Substitutions in a minibinder against a bacterial luciferase domain-containing protein

The surface covered by the binder was made entirely of loops, which presented prolines, nonpolar side chains and exposed backbone. It belonged to a bacterial luciferase domain-containing protein, and the binder was a 93-residue minibinder. All structures and changes in binding described here were computed, not measured.

Target sequence: MTTRVDIPERSGERPSTGRPVHSQLDQNAPVEFHRELWRRMRALEGVTPGRSHVSLPQSLALHLGTEYASGPDSAYFAGTEFAHLHSANDGSLHVMLPPADAAEAIAKGWAEPHPMVAPGFLPPTAVMLYGPRDDDELAVVWRLIERSYAFARGELA

Starting binder sequence: GDDDEDDERLIDLFLEAAERVAELLREEFNVKDIRVEVEPNRVIIRLEFSEDFPDPPEAMDSVRMYLRIAVRKHPDFRVVEDDKDGRFRIERR

In silico complex, binder last:
Amino acid sequence: MTTRVDIPERSGERPSTGRPVHSQLDQNAPVEFHRELWRRMRALEGVTPGRSHVSLPQSLALHLGTEYASGPDSAYFAGTEFAHLHSANDGSLHVMLPPADAAEAIAKGWAEPHPMVAPGFLPPTAVMLYGPRDDDELAVVWRLIERSYAFARGELA
Amino acid sequence: GDDDEDDERLIDLFLEAAERVAELLREEFNVKDIRVEVEPNRVIIRLEFSEDFPDPPEAMDSVRMYLRIAVRKHPDFRVVEDDKDGRFRIERR
């Protein structure tokens, strides 16, 4: 098993993102891709969809059942929450990724660090994934979500 | 470590987080009258806002989100918003 996800570079300019509410401001996922991401996310085995412990009430969060949550502490935002999808007008996600995958996703233009990483309140595993704009991007973003899920399950280093 | 020593360490952590949130609000919303207070007789970090603090939903969401991240691994503590608009504290449950 590779210790780093194999992904292409994201095409085009890096999206603009906002603060202090970390949000994707342009190049947002069309609603059909947002719907498809959520459909896949909530179908993951052992996952309970719910409200986020750390994001806006509208965010769609994934909590892993305790019997599945064998990842390190750095795989979770709080409790067993390992990922959440922002509202349709934003379309981005926050996920926990293994450090090498987080670095790769950032280097390839798919992600940026969560704003609370730099001040030390979240580990460098915490990233925003930009929302996918087409089917090819959906496949990449989904692969990264699957890596986050595997990380939360304790299946990755 | 007993509870008092653990609380002192946690209050320092929460103070740092509250100061960071205050800094972000000053920069992003150009609000200068935000104070961070420690109540040493009760394990509380409080963000206090001036009477003229603009209270947009985005600013309040930001405070809520960042303070929740600060307490994320400490279930004995909670983020409370009450008494006045824009007032937040971290306190032992």
């Amino acid at each position: 098993m590779t210790t780093r996800v194999d992904i292409p570079e994201r095409s085009g300019e890096r999206p603009s993102t906002g603060r202090p509410v970390h949000s994707q401001l342009d190049q947002n996922a069309p609603v059909e891709f947002h719907r498809e991401l959520w459909r896949r996310m909530r179908a993951l085995e052992g996952v309970t969809p719910g409200r986020s412990h750390v994001s806006l009430p509208q965010s769609l969060a994934l909590h892993l059942g305790t019997e599945y949550a064998s990842g390190p502490d750095s795989a979770y935002f709080a409790g067993t929450e390992f990922a959440h999808l922002h509202s349709a007008n934003d379309g981005s996600l926050h996920v926990m990724l293994p450090p090498a995958d987080a670095a790769e996703a950032i280097a390839k233009g798919w992600a940026e660090p969560h704003p609370m990483v730099a001040p030390g309140f979240l580990p460098p595993t915490a990233v925003m994934l930009y929302g996918p704009r087409d089917d090819d991007e959906l496949a990449v973003v989904w692969r990264l979500i699957e890596r986050s899920y595997a990380f939360a399950r304790g299946e990755l280093a | 470590g007993d509870d008092d020593e653990d609380d002192e360490r946690l209050i320092d952590l929460f103070l740092e987080a509250a100061e960071r949130v205050a800094e972000l609000l000053r920069e992003e919303f150009n609000v200068k009258d935000i104070r961070v207070e420690v109540e040493p007789n009760r394990v509380i970090i409080r963000l206090e806002f001036s009477e003229d603090f603009p209270d947009p939903p985005e600013a309040m969401d930001s405070v809520r989100m960042y303070l929740r991240i600060a307490v994320r691994k400490h279930p004995d503590f909670r983020v409370v918003e009450d008494d006045k608009d824009g007032r937040f504290r971290i306190e032992r449950r």

In the starting model, the binder's first helix lay against target P119 and F121 and reached R19 and P20 at its far end. The second helix ran across target P20, V21, V54 to L56, M116, F121 and L122. In the loop beyond it, binder R72 hydrogen-bonded to the target backbone. Each mutant was compared with the working design, meaning the best one up to that point.

1. Once V21I was introduced, the predicted interaction persisted essentially unaltered. The valine, in the binder's first helix, had no stable contact with the target. Isoleucine, one carbon larger, reached target M116, while binder E28 lost contact with target P20. The new nonpolar contact brought no net benefit, and the starting sequence remained the working design.

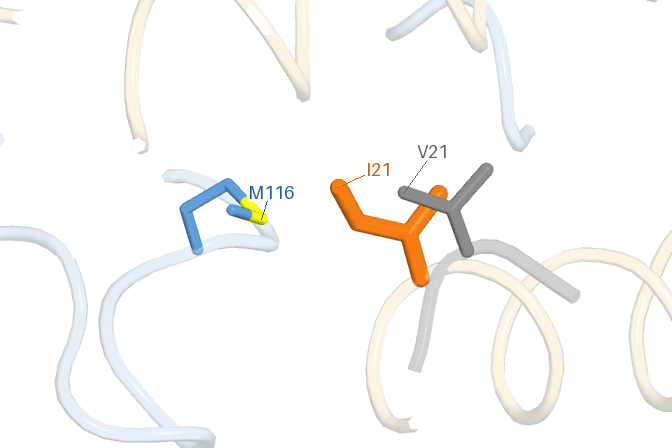
Binder V21I beside target M116, with the old side chain in gray, the new one in orange and target residues in blue. The close-ups each come from a single predicted structure, whose polar contacts are dashed; the description keeps to bonds found in a majority of the models.

2. The model suggested that R68Q did not affect recognition of the target. This arginine in the second helix only grazed target H53 and S55, and glutamine brushed the same residues and V54. So peripheral a side chain apparently had little need of its positive charge. The substitution was not kept.

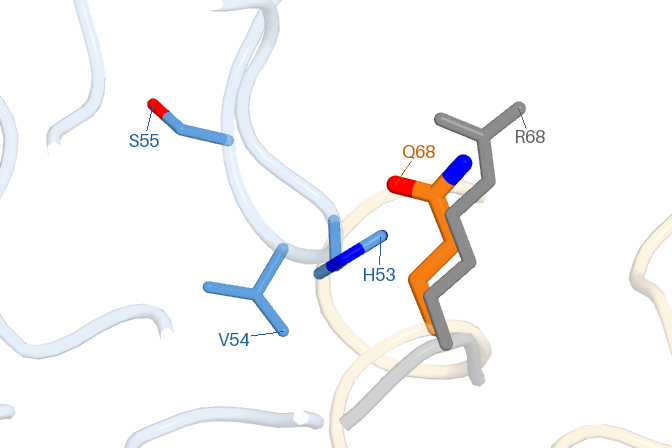
Binder R68Q with target H53, V54 and S55.

3. E16V was predicted to be affinity-neutral. Glutamate and valine both rested against target F121 from the first helix, and in the mutant binder A70 also met that ring. A nonpolar side chain might seem the better partner for phenylalanine, but the glutamate's methylenes may already have served. The working design stayed as it was.

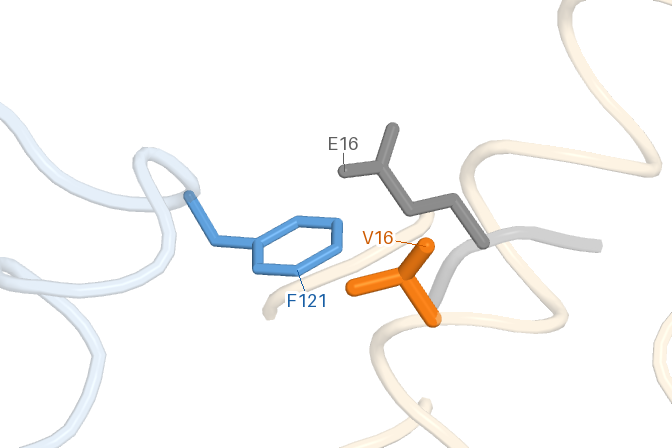
Binder E16V next to target F121.

4. With Y66K, the modelled interaction strengthened greatly. The tyrosine, in the second helix, had lain against target P20 and M116 and hydrogen-bonded to the P20 backbone. Lysine kept only the M116 contact, and binder E28 lost target R19. The gains came along the first helix: binder R20 hydrogen-bonded to the backbone of target P119, binder V21 met F121, and binder L24 met M116. I infer that replacing a rigid ring with a slender, flexible chain let that helix settle better against the target. This mutant became the working design.

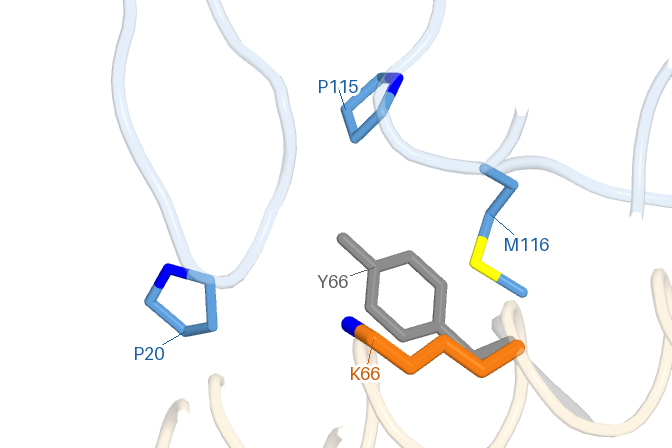
Binder Y66K with target P20, P115 and M116.

5. The model indicated that A17V/R72I severely hindered recognition. At binder position 17, in the first helix, both alanine and valine made only glancing contact with target F121. Binder R72 had hydrogen-bonded to the backbone of target Y76, F77 and F121 and leaned on A78 and L122. Isoleucine, with no side-chain donor, retained only the A78 contact. Losing those bonds was the likelier cause, although the two substitutions were not tested separately. Both were discarded.

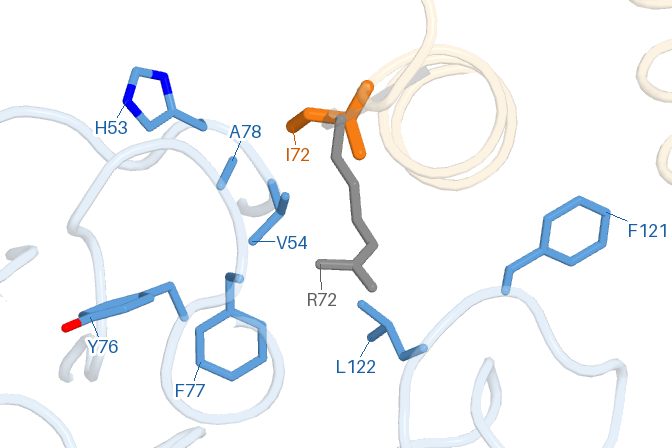
Binder R72I with target H53, V54, Y76, F77, A78, F121 and L122.

6. V21I/V38K was predicted to enhance affinity. Isoleucine at binder position 21 lay against target F121, as valine had, while binder L24 lost M116. Position 38, in the binder's first strand, had no lasting target contact with either side chain. The contacts did not explain the gain. V21I had been neutral earlier, but that was with Y66 present, so neither substitution could be given the credit. Both joined Y66K in the working design.

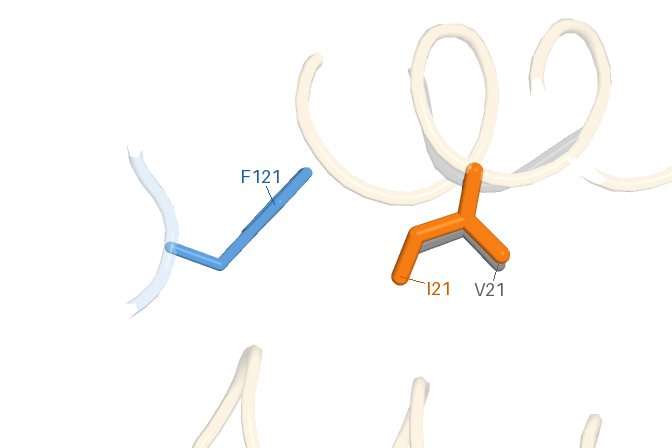
Binder V21I against target F121.

7. After L13E, the computed interaction was much the same. Binder L13, in the first helix, had touched target F121 in the starting model but had no persistent contact in the working design, and glutamate made none either. The position evidently tolerated a charge, and the substitution was not retained.

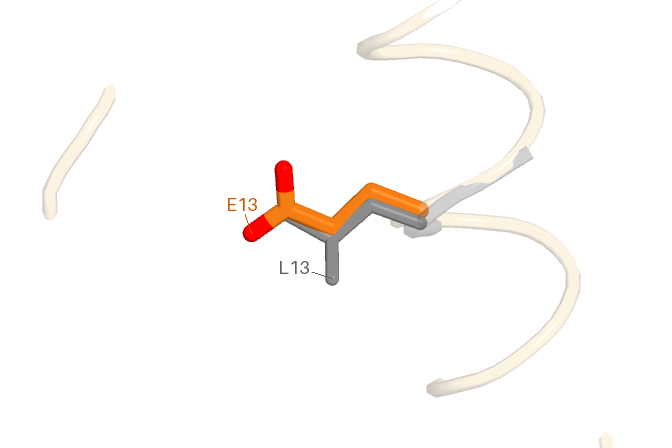
Binder L13E, with no target residue close enough to be drawn.

8. According to the model, E58M/R72S hindered recognition. Binder E58, in the second helix, had touched target P20 and V21, whereas methionine touched only P20. Serine at position 72 kept the hydrogen bond to the F77 backbone and the contact with A78, but lost the bonds to Y76 and F121 and the packing against F77 and L122. Binder E28 also lost P20. Neighboring binder K73 picked up a salt bridge to target D73 and a hydrogen bond to the Y76 backbone, perhaps in partial compensation. Serine was probably too short to replace arginine, though E58M may have shared the blame. Neither was kept.

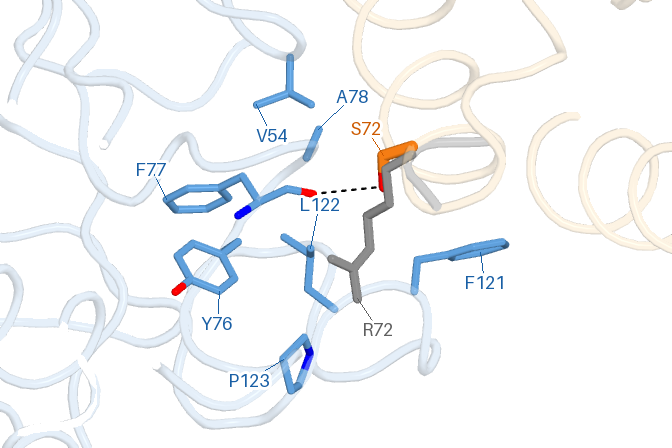
Binder R72S with target V54, Y76, F77, A78, F121, L122 and P123.

9. S62A/R68A, both in the second helix, came out as affinity-neutral in the prediction. Alanine at binder position 62 still sat against target P20 but gave up the serine's hydrogen bond to its backbone. At position 68, alanine contacted target V54, which arginine had only skimmed along with H53. Binder E28 again lost P20. Unless opposing effects cancelled, neither the hydroxyl nor the arginine mattered much. The working design was unchanged.

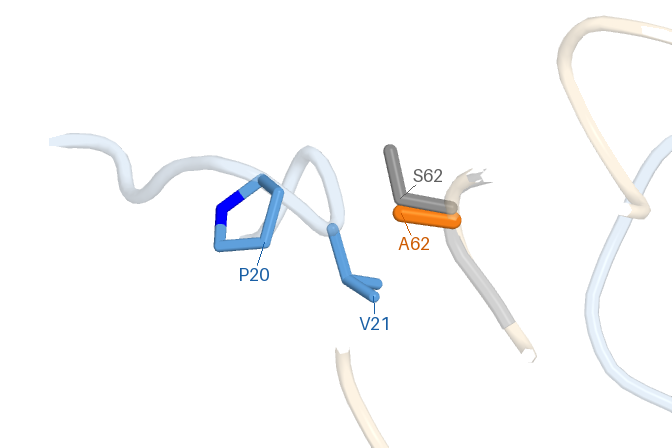
Binder S62A with target P20 and V21.

10. Once I21W was introduced, the predicted interaction weakened sharply. Binder I21 had nestled against target F121, but the mutant could not be placed reliably on the target, so its contacts were unknown. The indole was plausibly too bulky for a site that accepted valine and isoleucine. Isoleucine stayed.

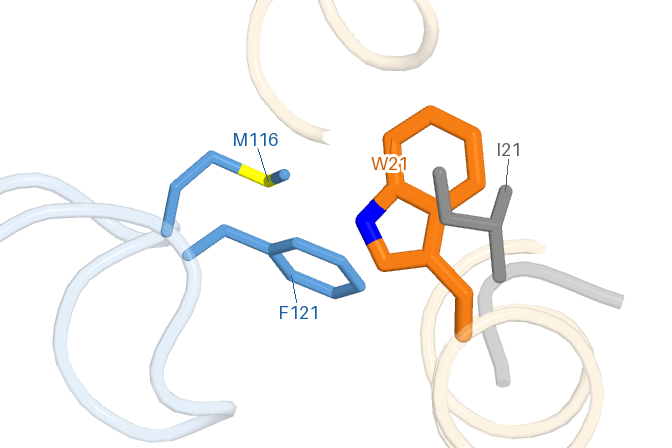
Binder I21W with target M116 and F121.

11. The model suggested that F29Y/R72K greatly impaired recognition. In the loop after the binder's first helix, tyrosine kept the phenylalanine's contact with target P20 and added R19, while binder E28 lost P20. Lysine at position 72 preserved the charge, the F77 backbone bond and the contacts with F77 and A78, but lost Y76, F121 and L122. Its compact amino group presumably could not bridge separate loops as the broad guanidinium had, although this pair alone could not establish the cause. The mutant was dropped.

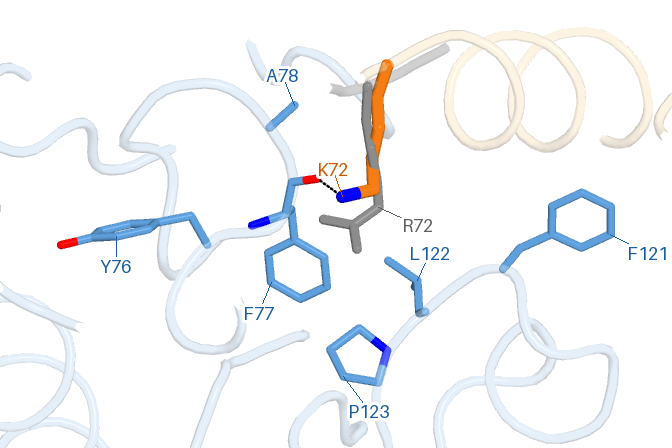
Binder R72K with target Y76, F77, A78, F121, L122 and P123.

12. For the modelled complex, P75L was an affinity-neutral change. This binder loop proline had no regular target contact. Leucine reached target H53 and A78, and binder L24 gained F121. The extra packing may have been too peripheral to help, or been offset by a more flexible loop. It was not carried forward.

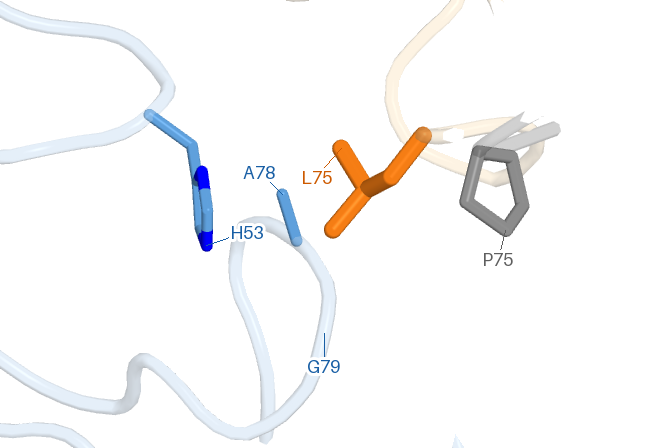
Binder P75L with target H53, A78 and G79.

13. With E28I, the computed interaction weakened. The glutamate, at the end of the binder's first helix, had rested on target P20, which isoleucine scarcely reached. Binder K66 gained a hydrogen bond to the P20 backbone. These contacts explained little, since several neutral mutants had also lost the E28 contact. A β-branched, nonpolar residue may simply have suited this helix end poorly. Glutamate was retained.

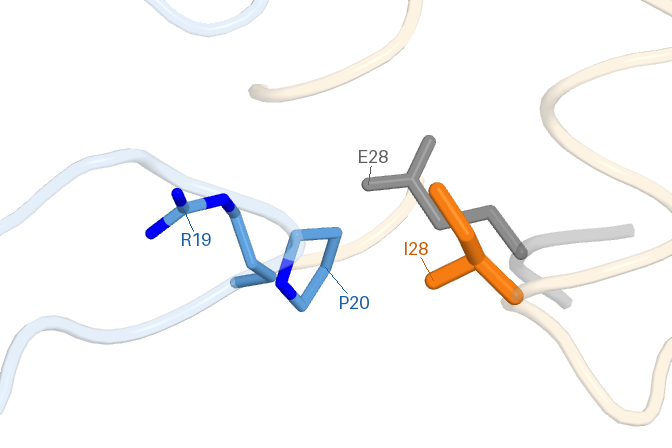
Binder E28I with target R19 and P20.

14. The model indicated that F29Y alone left recognition about the same. Tyrosine again added target R19 to the P20 contact, while binder K66 hydrogen-bonded to the P20 backbone and binder E28 lost P20. Since the hydroxyl was tolerated, R72K was the probable source of the large loss in mutant 11. F29Y was not adopted.

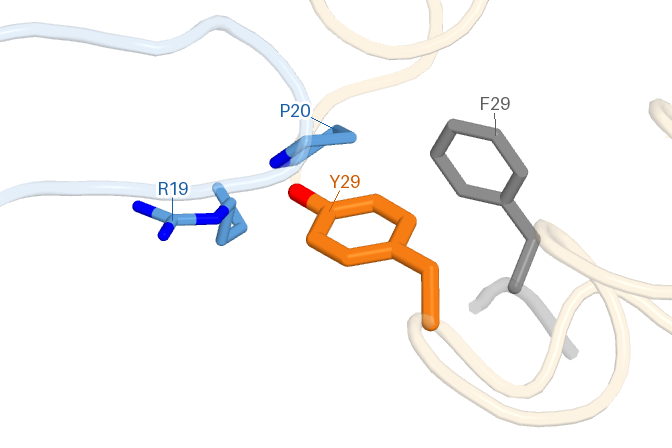
Binder F29Y with target R19 and P20.

15. The reversion K66Y was predicted to reduce affinity. Like lysine, tyrosine lay against target M116. It also recovered its hydrogen bond to the P20 backbone, while binder E28 lost P20. That bond evidently did not make up for the ring's poorer fit, consistent with mutant 4, though the first helix did not lose its earlier gains. Lysine was kept.

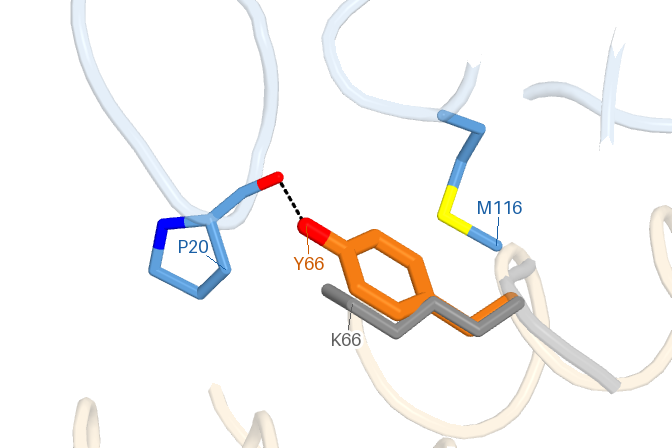
Binder K66Y with target P20 and M116.

The best design overall was mutant 6, carrying V21I/V38K/Y66K. It was predicted to bind far better than the starting design, with a confidently modelled interface.

Final binder sequence: GDDDEDDERLIDLFLEAAERIAELLREEFNVKDIRVEKEPNRVIIRLEFSEDFPDPPEAMDSVRMKLRIAVRKHPDFRVVEDDKDGRFRIERR

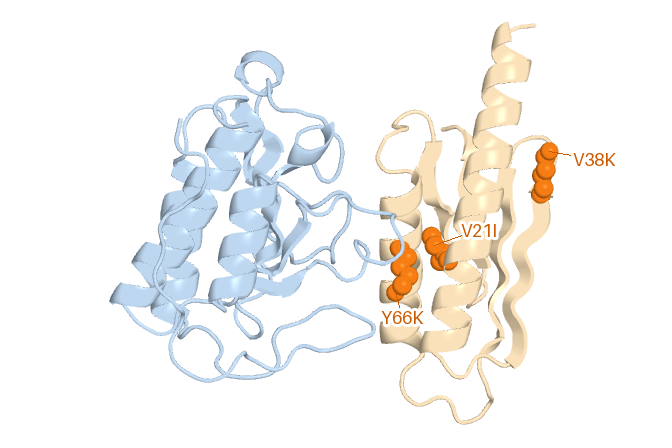
The final complex, with the target in pale blue, the binder in pale orange and side chains that differ from the start as orange spheres.

For this target, the predictions favored polar contacts to exposed backbone combined with moderately sized packing groups. Binder position 72 was best served by arginine, bridging the backbone of target Y76, F77 and F121. Every mutant replacing it fared worse, although each carried a second substitution. Position 66 favored lysine over tyrosine beside target M116, and position 21 suited a medium aliphatic residue against F121.

Binder M65 and I69 supplied nonpolar packing across target V21, V54 to L56, M116, F121 and L122, and binder R20 bonded to the P119 backbone, but none of the three was varied. Near target P20, binder position 29 accepted phenylalanine or tyrosine, while position 28 did better with glutamate than isoleucine. The predictions argued against bulky rings at binder positions 21 and 66, and gave no reward for added hydrophobicity at 16 or 75.